Changing a minibinder against a phosphohistidine phosphatase

The surface that this binder covered, on a phosphohistidine phosphatase from Cytophagales, combined two kinds of chemistry. Helices presented aromatic and aliphatic side chains bordered by charged ones, while a neighbouring region was rich in arginine and histidine.

Target sequence: MARWLYLMRHAQSAERQSGQHDKDRDLTGTGMKEAATIGHFLKKNNYDVDLIVSSAAKRAESTARLVHGILNLKTEIHVEESLYEASVRNLLELTCGLDDGFKNILLIGHNPYISYFAELLTKAEIGSMATAGLVSIQFEISKWAEVTEGSGSFENYIHPSIIE

Starting minibinder, 72 residues: MIFDFDPLERELDLRFMRREFPGVDLALIDDDAVDDFVEYLNDEDGDVDDFLEKNPSFSKEDVEKFAKNMDQ

In silico complex, binder last:
């Protein structure tokens, strides 16, 4: 049985303003267009996404909301506080704990750790993910708890500049 | 000091830096260079010239590009 994990870096974000907490930084107009471009690409190419799991950072939630709306998903976005400053090990632990009832999960997080995690899972040379970049990873597993280092098959890396 | 000791994370830091700076001798991309780069990234008022003073083999343009790509 195939399970899909889509790892996405949040879209382009505004620089931190004086007195602003980093968690409150939100997308630029360009970032909104980036997220929409990826959302439309996923819809046009019939990607199955059952659940979006997002970091609690505003920029990640806004990215998630745009993609969620374009895909017209029935499930609510799952905001995960632990993703905001997740290490690679935290990302692995979170992934292993995902609800097995969802087979195709989009996880929206932050560099560098989202990029590191993609390479940890696949052993593929992917590099630093662009904003709104999305890596597709296939697992031949029946439960998310089976996810380990090197257990995923790298299928595709898309980002806005290559799909216009 | 908040010590976030994670050998896996350091291995990935080194791996990514070594790929992003192909013009720099691999021996110069070591734990100290990673520490200096992390310090540059985490400082709101960080000056790339401070990093380059300690790490003169790096190109300013490449450091700034990589830092932008690594922004959370």
């Amino acid at each position: 049985m195939a399970r899909w994990l889509y790892l996405m870096r949040h879209a382009q974000s505004a620089e931190r303003q004086s007195g602003q907490h980093d968690k409150d930084r939100d997308l630029t107009g360009t970032g909104m267009k980036e997220a929409a471009t990826i959302g439309h690409f996923l819809k046009k190419n019939n990607y199955d996404v059952d659940l979006i799991v997002s970091s609690a950072a505003k920029r990640a939630e806004s990215t998630a909301r745009l993609v969620h709306g374009i895909l017209n998903l029935k499930t609510e976005i799952h905001v995960e506080e632990s993703l905001y400053e997740a290490s690679v090990r935290n990302l692995l632990e979170l992934t292993c704990g995902l609800d097995d009832g969802f087979k195709n999960i989009l996880l929206i997080g932050h560099n560098p750790y989202i990029s590191y995690f993609a390479e940890l899972l696949t052993k593929a040379e992917i590099g630093s993910m662009a904003t709104a970049g999305l890596v597709s990873i296939q697992f031949e597993i029946s439960k998310w708890a089976e996810v380990t280092e090197g257990s995923g098959s790298f299928e595709n890396y898309i980002h806005p500049s290559i799909i216009e | 000091m908040i010590f976030d000791f994670d050998p896996l994370e350091r291995e990935l830091d080194l791996r990514f830096m070594r790929r992003e700076f192909p013009g720099v001798d691999l021996a110069l991309i070591d734990d100290d260079a990673v520490d200096d780069f992390v310090e540059y990234l985490n400082d709101e008022d960080g000056d790339v010239d401070d990093f380059l003073e300690k790490n003169p083999s790096f190109s300013k343009e490449d450091v700034e590009k990589f830092a932008k790509n690594m922004d959370q």

All structures and all shifts in binding described here came from computation, not experiment. The binder laid its first helix across the helical patch and brought its C-terminal tail to the basic region. Each variant was made from the running best, initially the starting design, and compared with it.

The first variant, Met70Ile, altered a residue in the binder's fourth helix that rested on target Pro112 and Tyr116. The modelled interaction became much weaker, and no reliable binding pose emerged. Isoleucine branches close to the backbone and may have fitted poorly where flexible methionine could adapt.

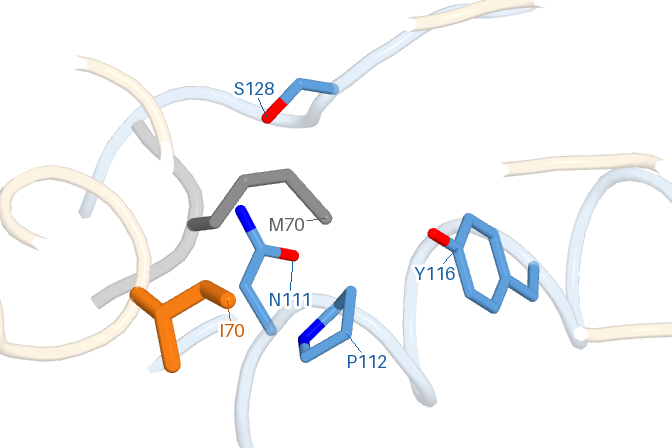
Met70Ile near target Pro112 and Tyr116, with the old side chain gray, the new one orange and target residues blue, as in every close-up. Each close-up shows one of several predicted models, with close polar atoms joined by dashes; the description keeps to bonds found in a majority of the models.

Arg15Lys changed a first-helix residue that only grazed target Glu119. The modelled interaction stayed about the same. Lysine formed a salt bridge with Glu119, but a charge pair at the edge of an interface may gain little over contact with water. Arg15 was kept.

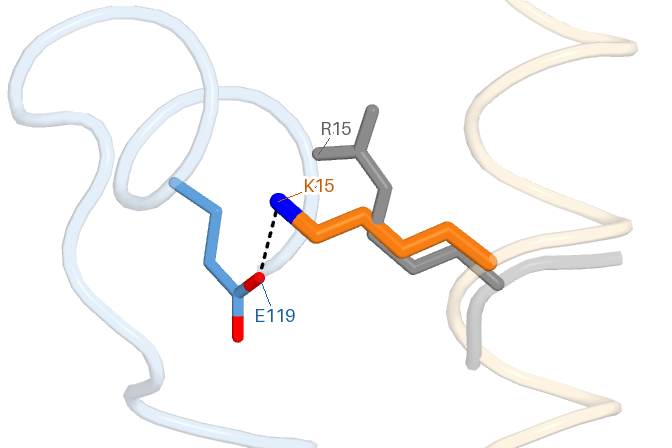
Arg15Lys beside target Glu119.

Leu12Phe enlarged a first-helix side chain that lay against target Val88 and Tyr116. This strengthened the modelled interaction, and the variant became the running best. Phenylalanine gave up Val88, kept Tyr116 and reached Glu119 and Leu120, suggesting that the broad ring covered this largely nonpolar patch more fully.

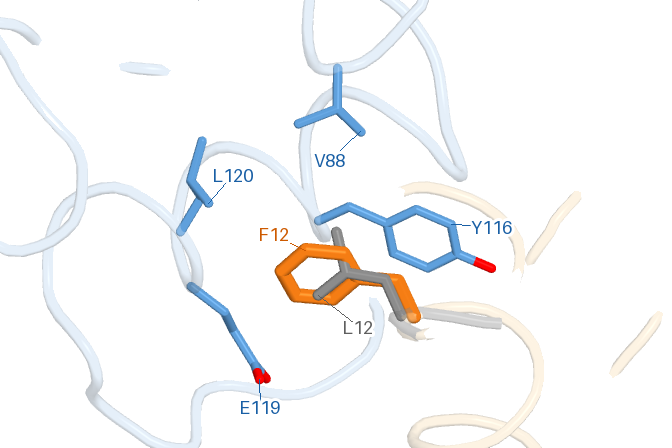
Leu12Phe among target Val88, Tyr116, Glu119 and Leu120.

Next door, binder Asp13 made a hydrogen bond to target Tyr116. With Asp13Ala, the modelled interaction weakened sharply, leaving no dependable pose. Alanine's methyl group cannot hydrogen bond, so the tyrosine probably needed a polar partner here.

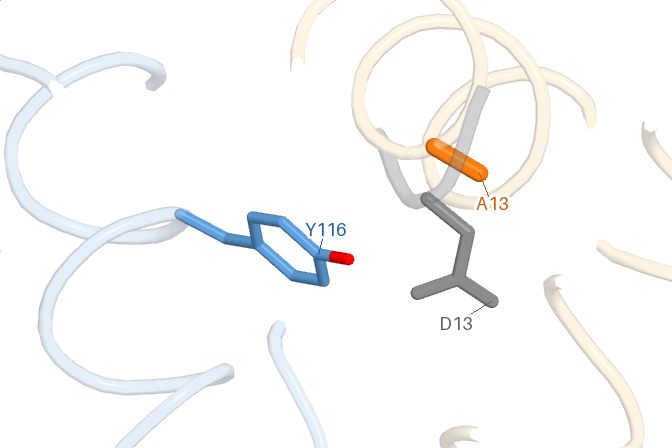
Asp13Ala beside target Tyr116.

Leu8Asp replaced a first-helix leucine that leaned on target Arg89 and Leu120. The modelled interaction was far weaker, and the binder could not be placed with confidence. Although aspartate might in principle pair with the arginine, trading nonpolar contact for a charge beside Leu120 was probably too costly.

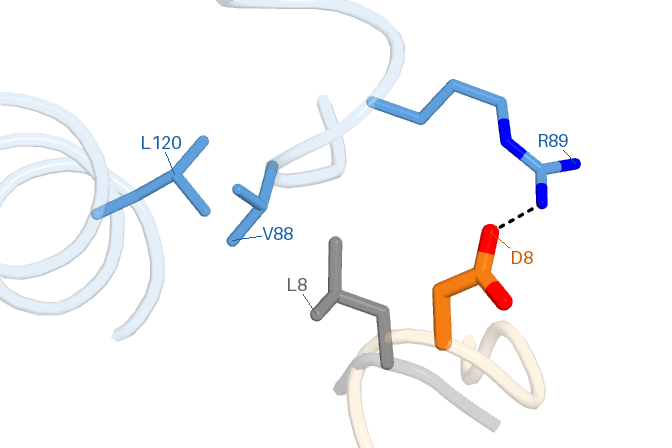
Leu8Asp near target Val88, Arg89 and Leu120.

Glu9Pro + Met70Ile + Gln72Glu touched both ends of the binder. Glu9 lay against target Ser87, Val88 and Tyr113 and hydrogen bonded to the Val88 backbone, while Met70 sat on target Pro112 and Tyr116. The backbone of Gln72 bonded to target His10, Arg59 and His110. A much weaker modelled interaction resulted, without a credible pose. Met70Ile had done as much alone, so little could be learned about the other changes, although proline can disrupt a helix.

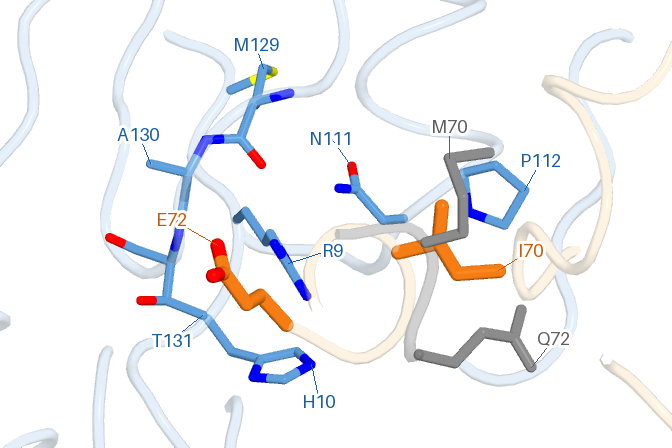
Gln72Glu and Met70Ile laid onto the earlier design's pose, near target Arg9, His10, Asn111 and Pro112.

Asn69Gln lengthened a fourth-helix residue whose backbone hydrogen bonded to target Arg9 and Asn111. The modelled interaction hardly moved. Both bonds survived, as might be expected when the main chain makes them, and Asn69 stayed.

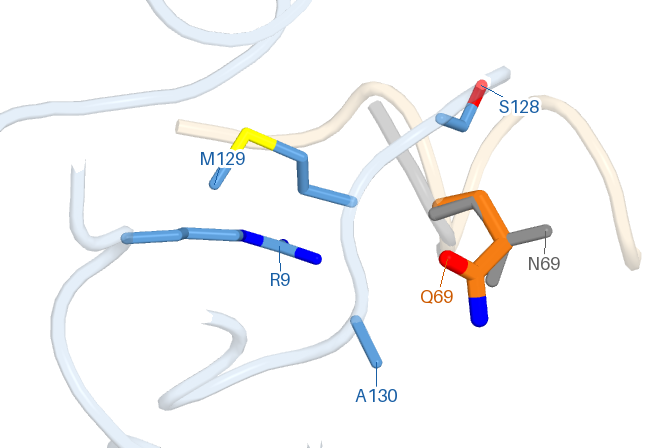
Asn69Gln near target Arg9, Ser128, Met129 and Ala130.

Arg19Lys + Glu44His + Phe66Met came next. In the first helix, Arg19 formed salt bridges with target Glu119 and Glu125. Glu44, in a loop, paired with target Arg16, and Phe66, in the fourth helix, brushed target Ser128. Together the changes greatly weakened the modelled interaction. Lys19 only skimmed target Glu125 and Gly127, His44 touched Arg16 without a salt bridge, and Met66 made no lasting contact. The lost charge pairs were a plausible cause, though no single change could be blamed.

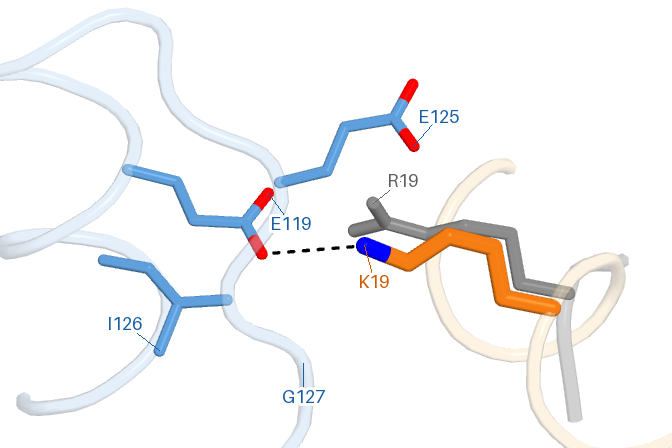
Arg19Lys near target Glu119, Glu125, Ile126 and Gly127.

Phe16Thr removed a first-helix ring that lay across target Ser115, Tyr116, Glu119 and Gly127. The modelled interaction turned much weaker, and the pose became uncertain. Small, polar threonine presumably could not cover the same surface.

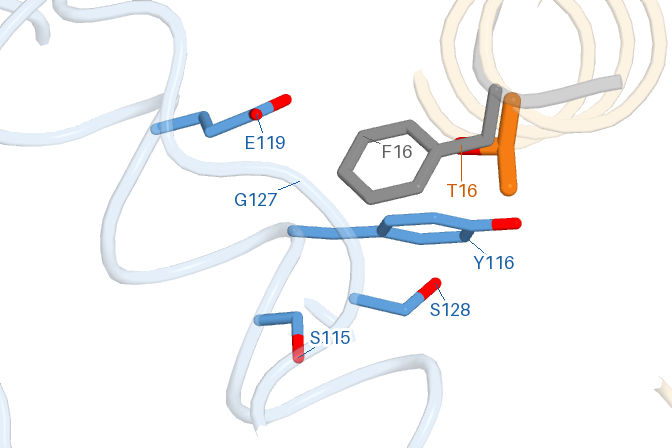
Phe16Thr among target Ser115, Tyr116, Glu119, Gly127 and Ser128.

Binder Glu20, further along that helix, made only glancing contact with target Ser128. Glu20Met left the modelled interaction far weaker. Methionine found no stable partner on the target, but the contacts did not explain so large a loss.

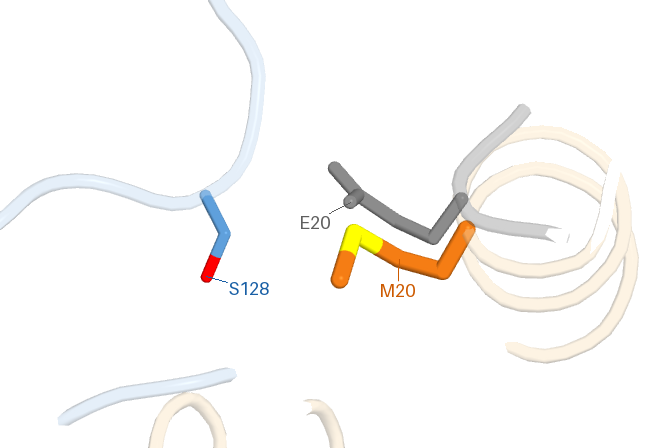
Glu20Met beside target Ser128.

Phe16His put a different ring in place of the one covering target Ser115, Tyr116, Glu119 and Gly127. The modelled interaction weakened greatly. Histidine touched target Tyr116 and Ser128 and hydrogen bonded to the tyrosine, but lost the other contacts. Taken with the threonine result, this suggested a need for a large nonpolar face.

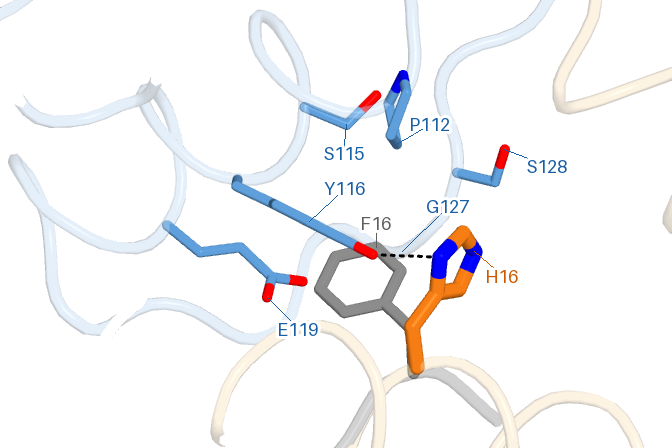
Phe16His near target Ser115, Tyr116, Glu119, Gly127 and Ser128.

Arg19Met exchanged the arginine bridging target Glu119 and Glu125 for a long, neutral side chain. The result was a much weaker modelled interaction. Methionine merely grazed target Gly127, while binder Phe16 gained contact with target Ser128 and binder Glu9 lost target Ser87. Since lysine had also failed to keep the bridges, arginine's reach and broad charged tip probably both mattered.

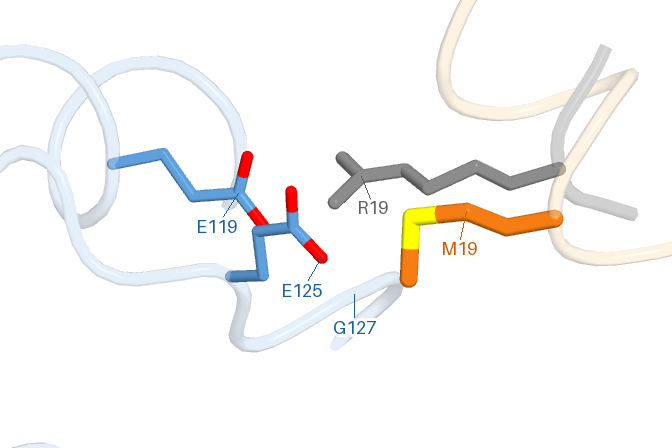
Arg19Met near target Glu119, Glu125 and Gly127.

Asp6Tyr + Asp13Ile + Asn69Trp replaced the loop aspartate paired with target Arg89, the hydrogen-bond partner of target Tyr116, and the asparagine whose backbone held target Arg9 and Asn111. The modelled interaction became far weaker, with no trustworthy pose. Isoleucine, like alanine, could not bond to Tyr116, but the lost charge or added bulk elsewhere may also have contributed.

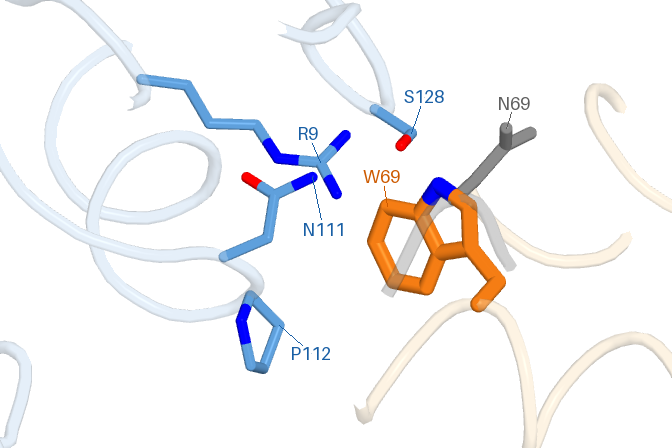
Asn69Trp near target Arg9, Asn111, Pro112 and Ser128.

Glu9Asp + Phe12Val + Arg19Tyr altered the first helix. Glu9 contacted target Ser87, Val88 and Tyr113, Phe12 covered target Tyr116, Glu119 and Leu120, and Arg19 bridged target Glu119 and Glu125. These changes weakened the modelled interaction severely, and no convincing pose remained. Shrinking position 12 and neutralising position 19 were the likelier causes, given the earlier variants.

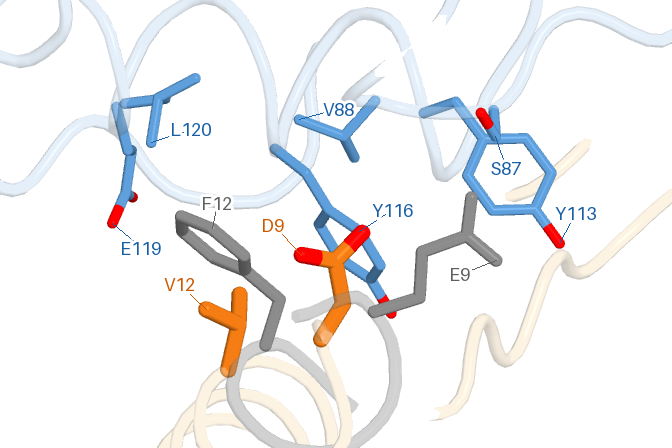
Glu9Asp and Phe12Val laid onto the earlier design's pose, near target Ser87, Val88, Tyr113, Tyr116, Glu119 and Leu120.

Phe3Tyr + Glu9Asp + Asp13Thr changed a loop residue with no regular target contact, the glutamate bonded to the backbone of target Val88, and the aspartate bonded to target Tyr116. The modelled interaction grew stronger, making this the running best. Tyr3 lightly touched target Tyr113. Asp9 kept the backbone bond and the contacts with target Ser87 and Tyr113, while Thr13 both bonded to Tyr116 and nestled against it. The credit could not be divided, but position 13 evidently did not require a charge, and Glu9Asp was tolerated in this company.

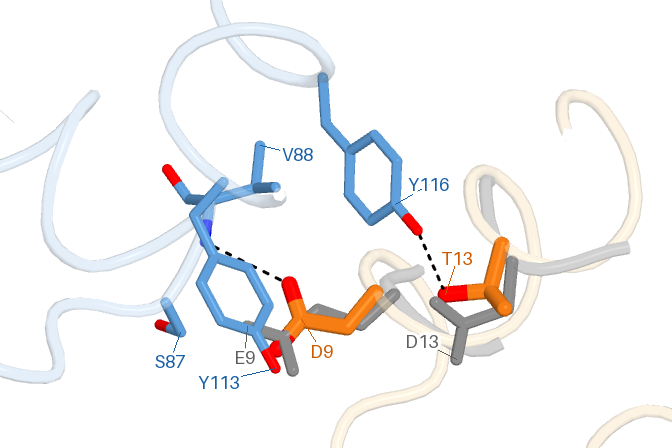
Glu9Asp and Asp13Thr near target Ser87, Val88, Tyr113 and Tyr116.

Asp71Arg reversed the charge of a tail residue that paired with target Arg25 and bonded through its backbone to target Arg9. The modelled interaction was essentially unchanged. The backbone bond persisted and the salt bridge disappeared, implying that the bridge contributed little. Asp71 was retained.

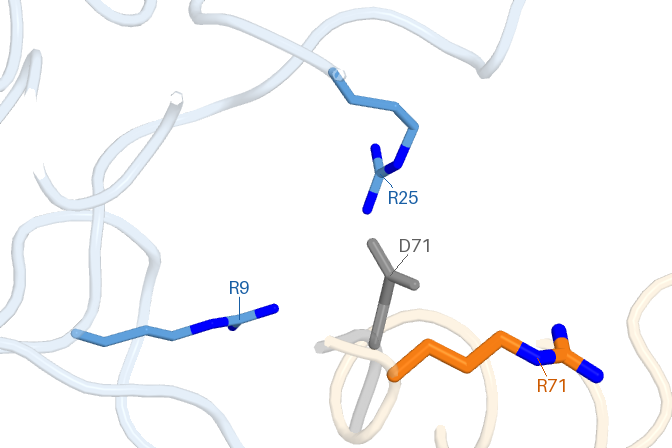
Asp71Arg beside target Arg9 and Arg25.

In Leu8Tyr + Phe16Arg + Gln72His, the outgoing leucine touched target Val88 and Leu120, the phenylalanine covered target Ser115, Tyr116, Glu119 and Gly127, and the glutamine's backbone held target His10, Arg59 and His110. The modelled interaction came out much weaker, despite several new bonds. Tyr8 bonded to target Glu149, Arg16 to target Glu119 and Ser128, and His72 to the backbone of target Tyr84 and Asn111. Binder Asp6 traded its salt bridge with target Arg89 for hydrogen bonds to target Ser87 and the Arg89 backbone. Losing Phe16 was a likely cause, as both earlier replacements had been costly, although it was not isolated here.

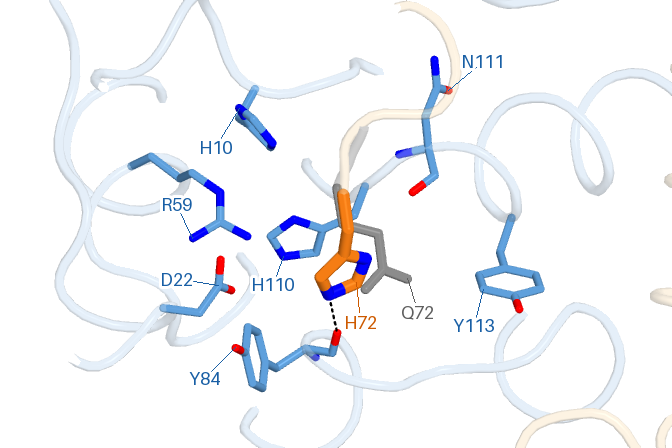
Gln72His near target His10, Arg59, Tyr84, His110 and Asn111.

Asp4Lys reversed a charge in the binder's N-terminal loop, at a position with no persistent target contact. It gave a stronger modelled interaction and became the running best. The backbone of Lys4 hydrogen bonded to target Tyr113, binder Met1 settled on target Tyr84, and binder Tyr3 and Phe5 met target Pro112. Meanwhile binder Met70 stopped resting on target Tyr116, and Gln72 no longer leaned on target His110, though its backbone bond remained. The gain seemed to come from a repositioned loop, since the lysine formed no salt bridge.

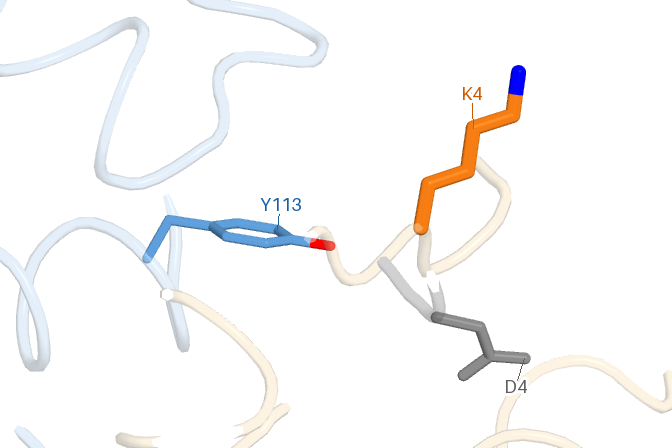
Asp4Lys beside target Tyr113, with the old binder laid onto the new pose.

The best design overall carried Phe3Tyr + Asp4Lys + Glu9Asp + Leu12Phe + Asp13Thr. Its modelled interaction was far stronger than that of the start, and its interface was predicted with confidence.

Final sequence: MIYKFDPLDREFTLRFMRREFPGVDLALIDDDAVDDFVEYLNDEDGDVDDFLEKNPSFSKEDVEKFAKNMDQ

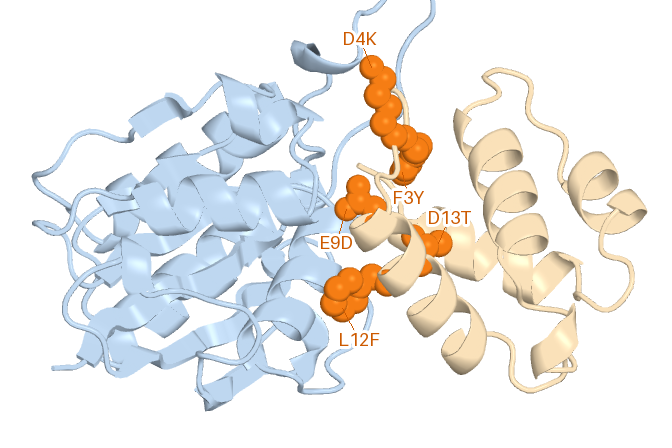
The final complex, with the target pale blue, the binder pale orange and side chains that differ from the start as orange spheres.

The predictions favored a binder whose first helix carried the interface around target Tyr116, with nonpolar leucine at position 8, phenylalanines at 12 and 16, and a hydrogen-bonding side chain such as threonine at 13. Around this core, the favored design used an acid at 9 to hold the target Val88 backbone and arginine at 19 to bridge target Glu119 and Glu125. Methionine at 70 and an N-terminal loop with lysine at 4 covered target Pro112, while the tail bonded mainly through its backbone and tolerated the side-chain swaps tried singly at 69 and 71. The predictions argued against aspartate at 8, alanine at 13, polar replacements at 16, loss of arginine at 19, isoleucine at 70 and, for unclear reasons, methionine at 20. Extra hydrogen bonds and salt bridges did not by themselves bring stronger predicted binding.